The target is a DUF2507 domain-containing protein from Bacilli, and the binder is a 63-residue minibinder.

Target sequence: MDVKFYSTAVEHNNLGTTLGSSILRDALLPDLVGTDNTILYWAGKRLARNFPLAKDEDLPVFFEKANWGYLKRVKSKMNRQVFELSGPIVEIRKKINSKCEFLLEAGFIAETIQNQSGFTSEAVIDTETSRGNSVFITVQVDQRDPVDLNTIPDKDLLNPSREEL

Starting binder: SSPEFEAVAKKIKEMLKDPANKGNPELARLMEELKELAKKSDDIEENFEVMFIERRYRKLQSQ

Predicted starting complex, target first:
């Protein structure tokens, strides 16, 4: 990691990120997984199983509370949804490392939608539209491939939208 | 998506319909070829198709 990483992370320390969180997400974790960062996509899916969200509207609230950025659904069609991930944290991460990835976030979204829809779902980051200050994540649902559920008891579901108020 | 990718994908999908192809070395080789083709193109539709095909492949291998 270079001097730009350190100076960028320290400069924005008071915008909802700390040097410690930046080290964990953008230095240590990529170093641990190495060149095959597709592992982060699967890790995001596992996180979604550990932090199961009750409702569709819980995704933006969870992302904000986790300091992953501002998540907004910008297109919704039968089997395809497009999310925009934006905000200061996203901009800071892109400044820290021009090769930063958002696979953990993509995997979390895909698994959440799969659990809520009941059908196999996968996500891909659109690199062309994600060159600016936002990241665009497309989720494809395969309505011909239902998933067998490990039903999560209602008491284990997170309700971040309700707890906010 | 490329004609080469679509030809390989079509063959894999046909083979996945037959449970006898569990552990078939030809199927494993085609899966690796499909991943390589999608990686070279960076095409979002090919990426989705690989992800869904690989999921079906893993289901077959786990039975």
């Amino acid at each position: 990691m270079d001097v730009k990483f350190y100076s960028t992370a320290v400069e924005h320390n008071n915008l909802g990120t700390t040097l410690g969180s930046s080290i964990l997400r953008d230095a240590l974790l990529p170093d641990l997984v190495g060149t095959d960062n597709t592992i982060l996509y699967w890790a995001g899916k596992r996180l979604a199983r550990n932090f199961p969200l009750a409702k569709d509207e819980d995704l933006p609230v969870f992302f904000e509370k986790a300091n992953w950025g501002y998540l907004k659904r910008v297109k919704s069609k039968m089997n395809r949804q497009v999310f925009e991930l934006s905000g200061p944290i996203v901009e800071i991460r892109k400044k820290i490392n021009s090769k930063c990835e958002f696979l953990l976030e993509a995997g979390f979204i895909a698994e959440t939608i799969q659990n809520q829809s009941g059908f196999t779902s996968e996500a891909v980051i659109d690199t062309e539209t994600s060159r600016g200050n936002s990241v665009f994540i497309t989720v494809q649902v395969d309505q011909r491939d239902p998933v067998d559920l490990n039903t999560i008891p209602d008491k284990d579901l997170l309700n971040p939208s309700r707890e906010e108020l | 998506s490329s004609p080469e990718f679509e030809a390989v994908a079509k063959k894999i999908k046909e083979m996945l319909k037959d449970p006898a192809n569990k552990g078939n070395p030809e199927l494993a080789r085609l899966m690796e070829e499909l991943k390589e083709l999608a990686k070279k193109s960076d095409d979002i539709e090919e990426n989705f198709e690989v992800m869904f095909i690989e999921r079906r492949y893993r289901k077959l291998q786990s039975q």

The site combines a strand surface, including target R80, E122, V124 and Q140, with neighbouring helices and loops. The starting binder lays its third helix across it. Structures and outcomes here are all computed, so every change in binding is a prediction rather than a measurement. Each mutant is compared with the template, the best design so far, which at first is the starting binder.

Problem: Binder F52 rests against target T120, S121, E122, Q140 and D142. Does F52Y leave binding intact?

Solution: No, it is predicted to impair binding severely. The mutant cannot be placed reliably on the target. Tyrosine adds only a hydroxyl, which suggests that this spot has little tolerance for extra size or polarity.

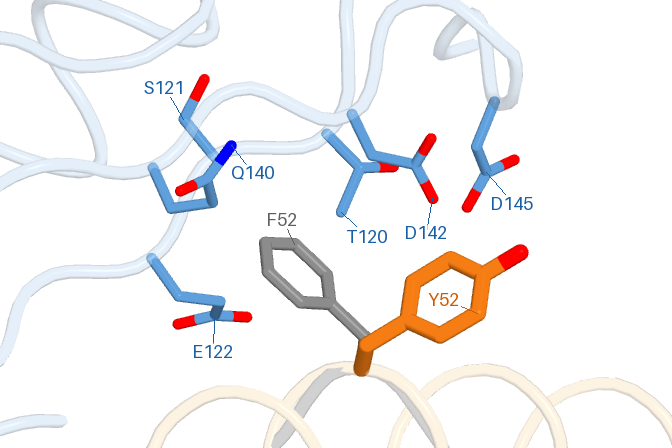
F52Y in overlay, with the old side chain gray, the new one orange, and target T120, S121, E122, Q140, D142 and D145 blue. These views use one predicted model apiece and draw its polar contacts as dashes; the discussion ignores those that don't recur across predictions.

Problem: Binder E45 forms a salt bridge with target R80. What happens to binding when the binder carries E45Y?

Solution: Predicted binding deteriorates sharply, and no dependable model of the complex emerges. A neutral, bulky ring cannot supply the charge that pairs with target R80, which may account for the loss.

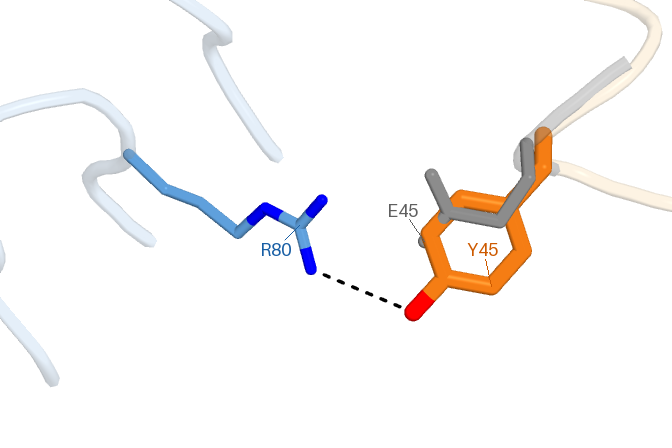
E45Y beside target R80.

Problem: Binder R56 pairs with target D142 but also lies near the like charge of target R144. Does binding get worse or better with R56Y?

Solution: Worse, the prediction says, and the binder's placement becomes uncertain. Tyrosine gives up both the attraction and the repulsion, and its large ring may be awkward beside this charged loop.

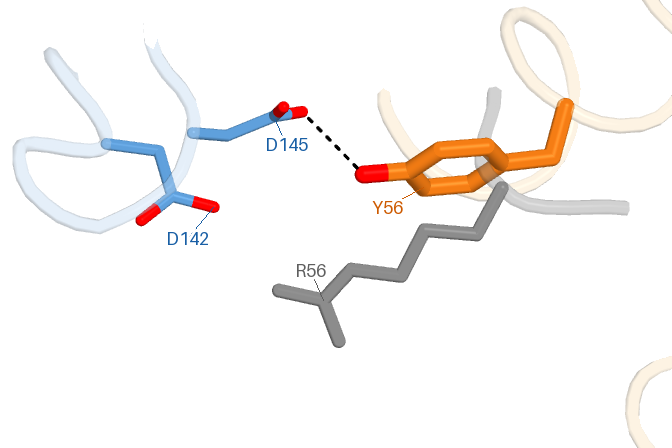
R56Y with target D142 and D145.

Problem: E45K reverses the charge of the binder glutamate that pairs with target R80. Does it leave binding intact?

Solution: No, modelled binding is badly impaired, with no trustworthy bound arrangement. Lysine would face another positive side chain, so an attraction probably turns into a repulsion.

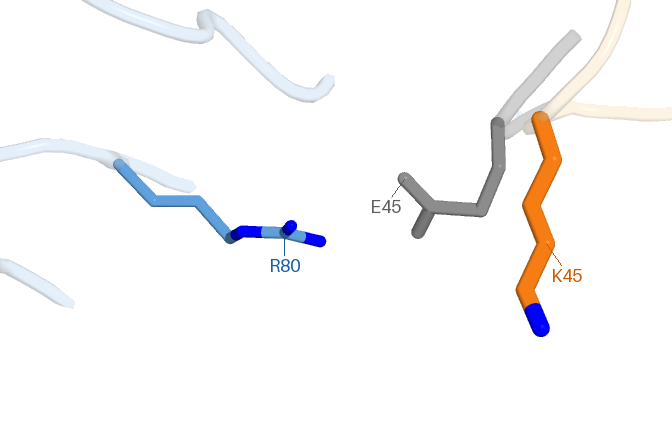
E45K beside target R80.

Problem: D42, in a binder loop, only grazes target T127. What happens to binding with D42M?

Solution: Binding is expected to deteriorate, even though methionine now lies against target T127. The added contact does not explain the loss. One possibility is that a long hydrophobic side chain suits this loop poorly.

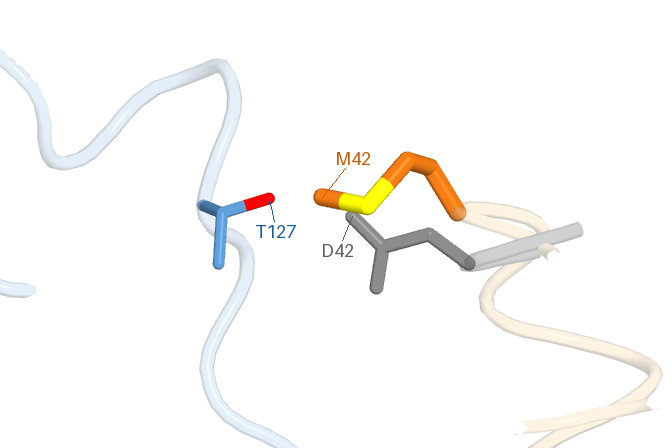
D42M next to target T127.

Problem: F52Q replaces the binder ring that sits on target T120, S121, E122, Q140 and D142. Does binding get worse or better?

Solution: Much worse, by prediction, and the complex is too uncertain to read contacts from. Glutamine might seem a match for such polar neighbours, but polar residues also have carbon surfaces, which a flat, nonpolar ring probably covers better.

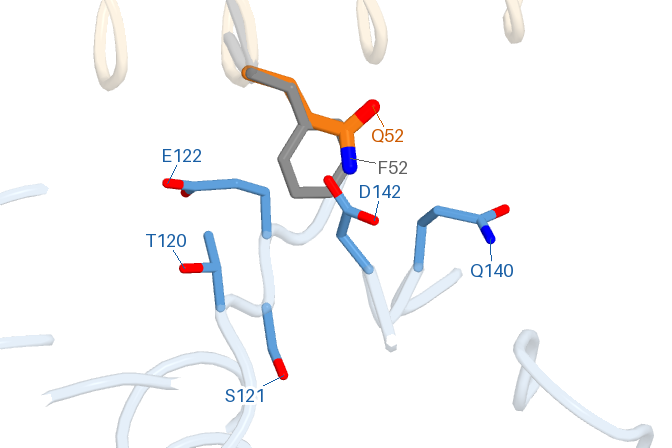
F52Q in overlay among target T120, S121, E122, Q140 and D142.

Problem: E45D shortens the binder's acidic partner for target R80 by one carbon. Does it leave binding intact?

Solution: No, it impairs computed binding, and the mutant finds no convincing position on the target. The charge is unchanged, so in this template the reach or helix preference of glutamate may matter as well.

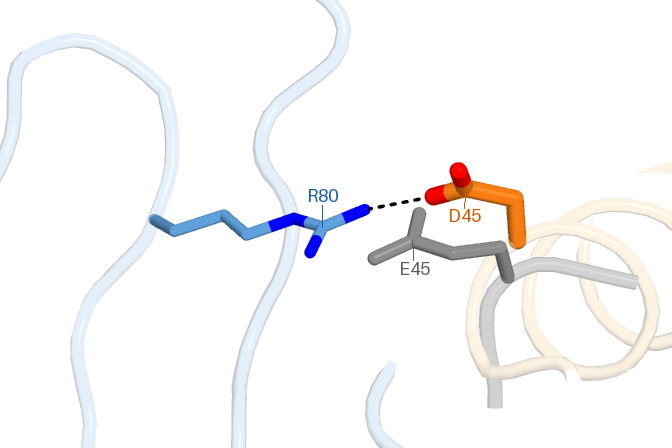
E45D beside target R80.

Problem: Binder R56 sits between attraction to target D142 and repulsion from target R144. What happens to binding when the binder carries R56N?

Solution: Predicted binding improves greatly, and this mutant becomes the template. N56 itself makes no lasting contact, but the interface shifts. Binder M51 and E54 gain contacts with target W42, binder F48 trades target E122 for V139, and binder K59 loses its salt bridge to target D145. Removing the charge seems insufficient as an explanation, since tyrosine does that too. A small, neutral side chain may let the helix settle toward target W42.

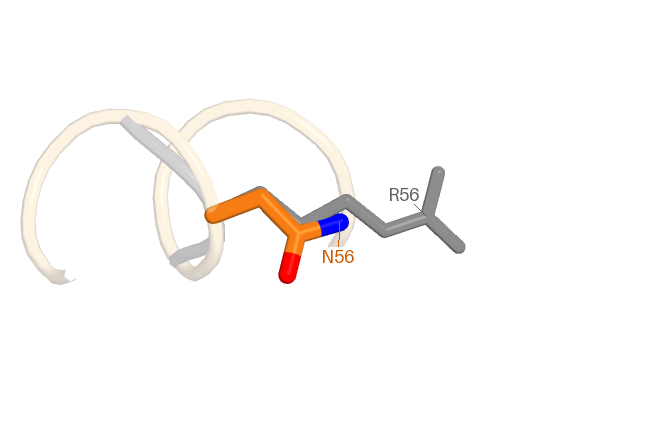
R56N in overlay, with no target residue near enough to be drawn.

Problem: Binder R55 lies against target W42 and T120, hydrogen-bonds to Q114 and forms a salt bridge with E122, close to the target's positive K45. Does binding get worse or better with R55S?

Solution: Most likely neither, as the prediction is about level, and the template keeps arginine. Serine still touches target W42 and hydrogen-bonds to E122. That polar link, with relief from target K45, may offset the lost contacts.

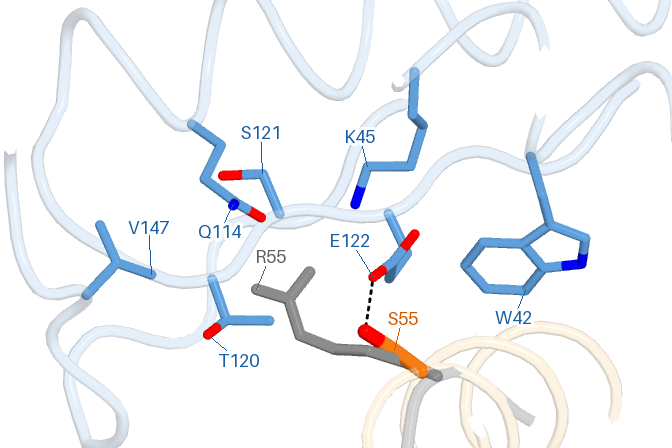
R55S with target W42, K45, Q114, T120 and E122.

Problem: Binder E54 leans on target W42 and hydrogen-bonds to it. Does E54L leave binding intact?

Solution: No, a large loss is predicted. Leucine scarcely reaches target W42, and binder D42 comes near the like charge of target E128. Tryptophan is largely hydrophobic, but its ring NH donates a hydrogen bond. Leucine cannot accept it, which is a likely cause.

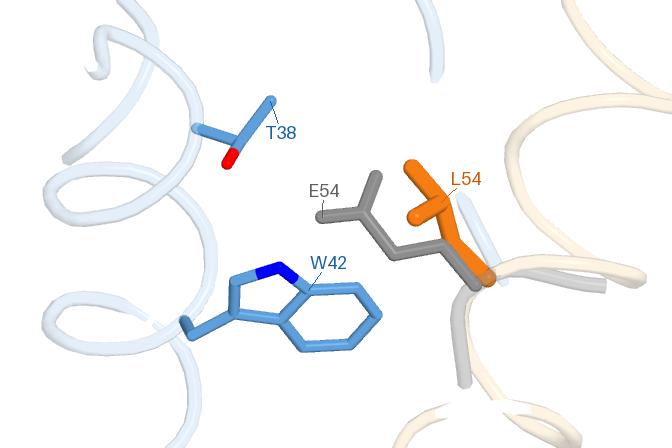
E54L with target T38 and W42.

Problem: N47, on the binder's third helix, just brushes target V124. What happens to binding with N47F?

Solution: Modelled binding deteriorates. Phenylalanine does settle against target V124, while binder D42 again approaches target E128. These contacts give no clear explanation, though they show that added hydrophobic contact need not improve a design.

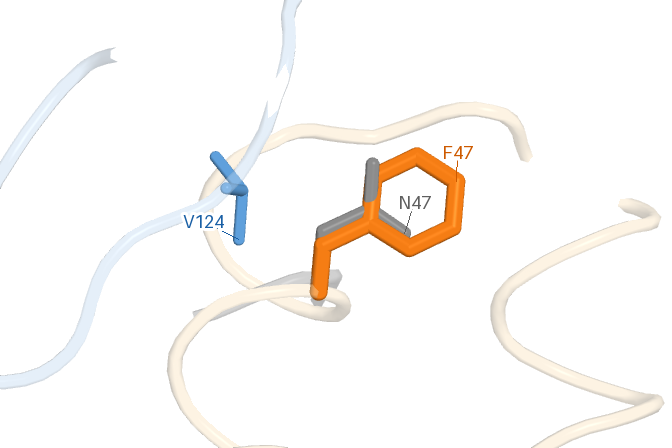
N47F next to target V124.

Problem: Binder F52 still covers target T120, S121, E122, Q140 and D142. Does binding get worse or better with F52P?

Solution: Far worse, according to the prediction, which yields no reliable complex. Proline removes the aromatic ring and lacks the backbone NH that a helix needs, so it probably harms both the contact and the helix that presents it.

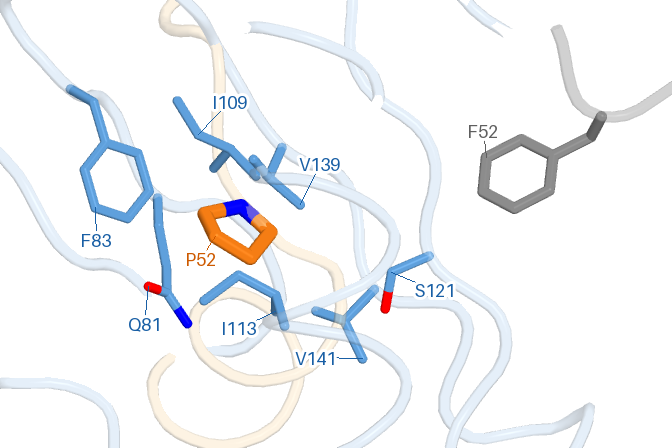
F52P in overlay with target Q81, F83, I109, I113, S121, V139 and V141.

Problem: Binder F48 spreads over target R80, A123, V124, T138, V139 and Q140. Does F48L leave binding intact?

Solution: Yes, and it is predicted to improve it, making R56N/F48L the template. Leucine keeps only target A123, V124 and Q140, while binder D42 gains a hydrogen bond to target T127. The smaller hydrophobic side chain may sit more comfortably on the strands despite touching less.

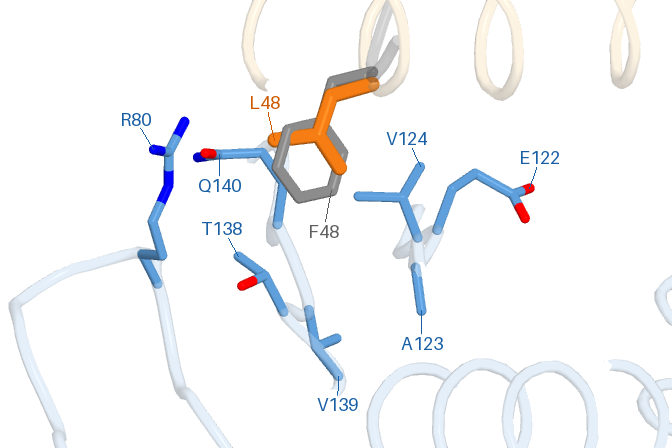
F48L among target R80, E122, A123, V124, T138, V139 and Q140.

Problem: Binder D42 now hydrogen-bonds to target T127 and lies near the negative target E128. What happens to binding when the binder carries D42G?

Solution: Computed binding stays about level, and the template is unchanged. Glycine makes no persistent contact, and binder E32 comes near the like charge of target D36. Losing a hydrogen bond and a repulsion together may roughly cancel out.

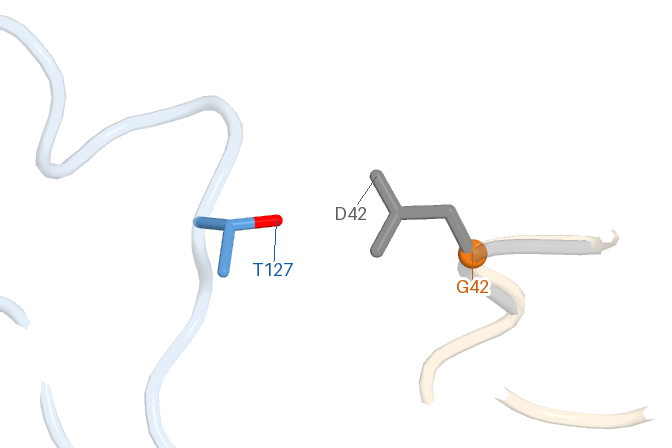
D42G next to target T127.

Problem: F52K puts a positive charge where the binder's ring meets target T120, S121, Q140 and the acidic E122 and D142. Does binding get worse or better?

Solution: Much worse is the prediction, with no credible placement of the binder. The nearby acids apparently cannot compensate for the lost ring, again suggesting that this spot depends on shape and nonpolar packing.

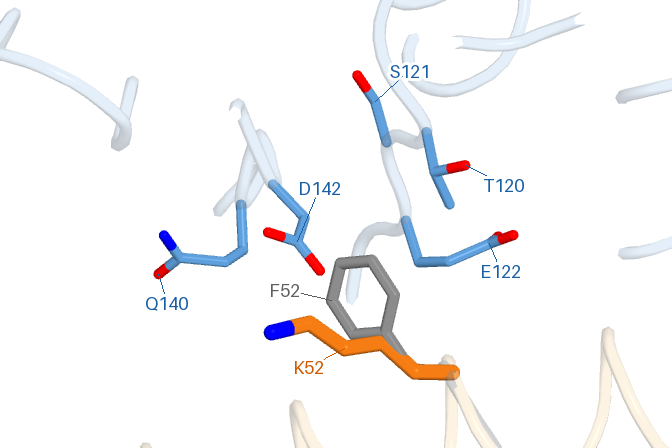
F52K in overlay among target T120, S121, E122, Q140 and D142.

Problem: In the R56N/F48L template, binder E45 still pairs with target R80. Does E45D leave binding intact here?

Solution: Yes, predicted binding is essentially untouched, and the template retains glutamate. Aspartate keeps the salt bridge to target R80. The same mutation sets back the starting binder, so a better-seated helix may be what allows the shorter acid to serve.

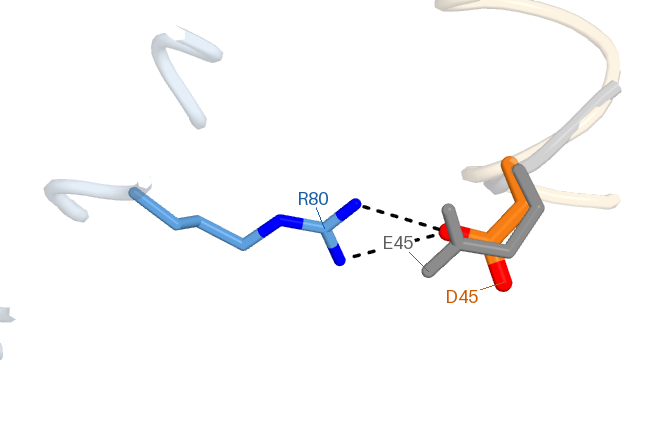
E45D with target R80.

Problem: Binder R55 contacts target W42, T120, Q114 and E122, with target K45 nearby. What happens to binding with R55L?

Solution: Binding is expected to deteriorate. Leucine retains only the contact with target W42. Serine and leucine both remove the charge, but only serine hydrogen-bonds to target E122, which points to that polar link as the useful feature.

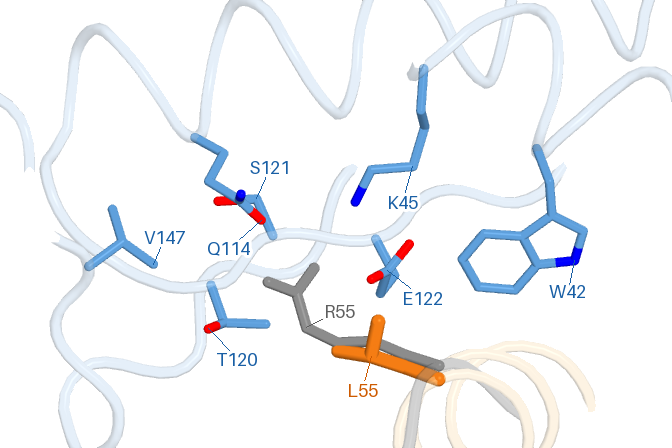
R55L with target W42, K45, Q114, T120 and E122.

Problem: Binder M51 nestles against target Y41, W42 and E122. Does binding get worse or better with M51D?

Solution: Far worse, by prediction, and the bound arrangement is left unresolved. Aspartate probably loses the packing against the aromatic rings while bringing a negative charge close to target E122.

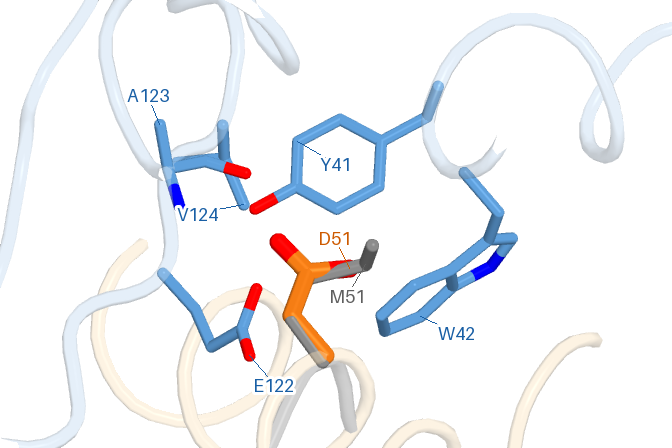
M51D in overlay with target Y41, W42, E122, A123 and V124.

The best design of the series is F48L/R56N. It is predicted to bind far better than the starting binder, and its interface is modelled with confidence.

Final sequence: SSPEFEAVAKKIKEMLKDPANKGNPELARLMEELKELAKKSDDIEENLEVMFIERNYRKLQSQ

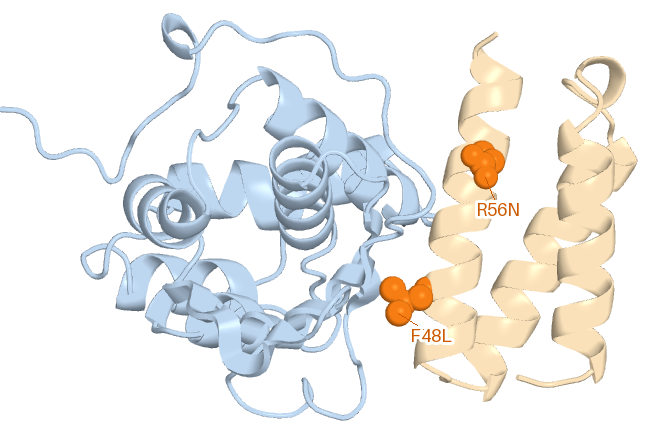
The whole final complex, with the target pale blue, the binder pale orange, and the changed binder side chains L48 and N56 as orange spheres.

The predictions favor a helix that presents a hydrophobic stripe made of binder I44, L48, M51 and F52. I44 and L48 cover the strand surface around target V124, with leucine preferred to phenylalanine at position 48. M51 supplies a flexible, nonpolar partner for target Y41 and W42. Position 52 appears to need phenylalanine, since tyrosine, glutamine, proline and lysine all bring large predicted losses.

Around that stripe, the predictions favor specific polar partners: an acid at binder position 45 for target R80, glutamate at 54 to hydrogen-bond with target W42, and arginine or serine at 55 to engage target E122. Glutamate is the safer acid at 45, because tolerance of aspartate depends on the template. At binder position 56, a small, neutral asparagine does better than arginine or tyrosine, even without a contact of its own.

The changes to avoid are an acid at binder position 51, lysine or tyrosine at 45, and leucine in place of the polar residues at 54 and 55. Extra hydrophobic bulk at 42 or 47 also lowers predicted binding despite adding contact. Against this target, how well a side chain fits seems to matter more than how much it touches.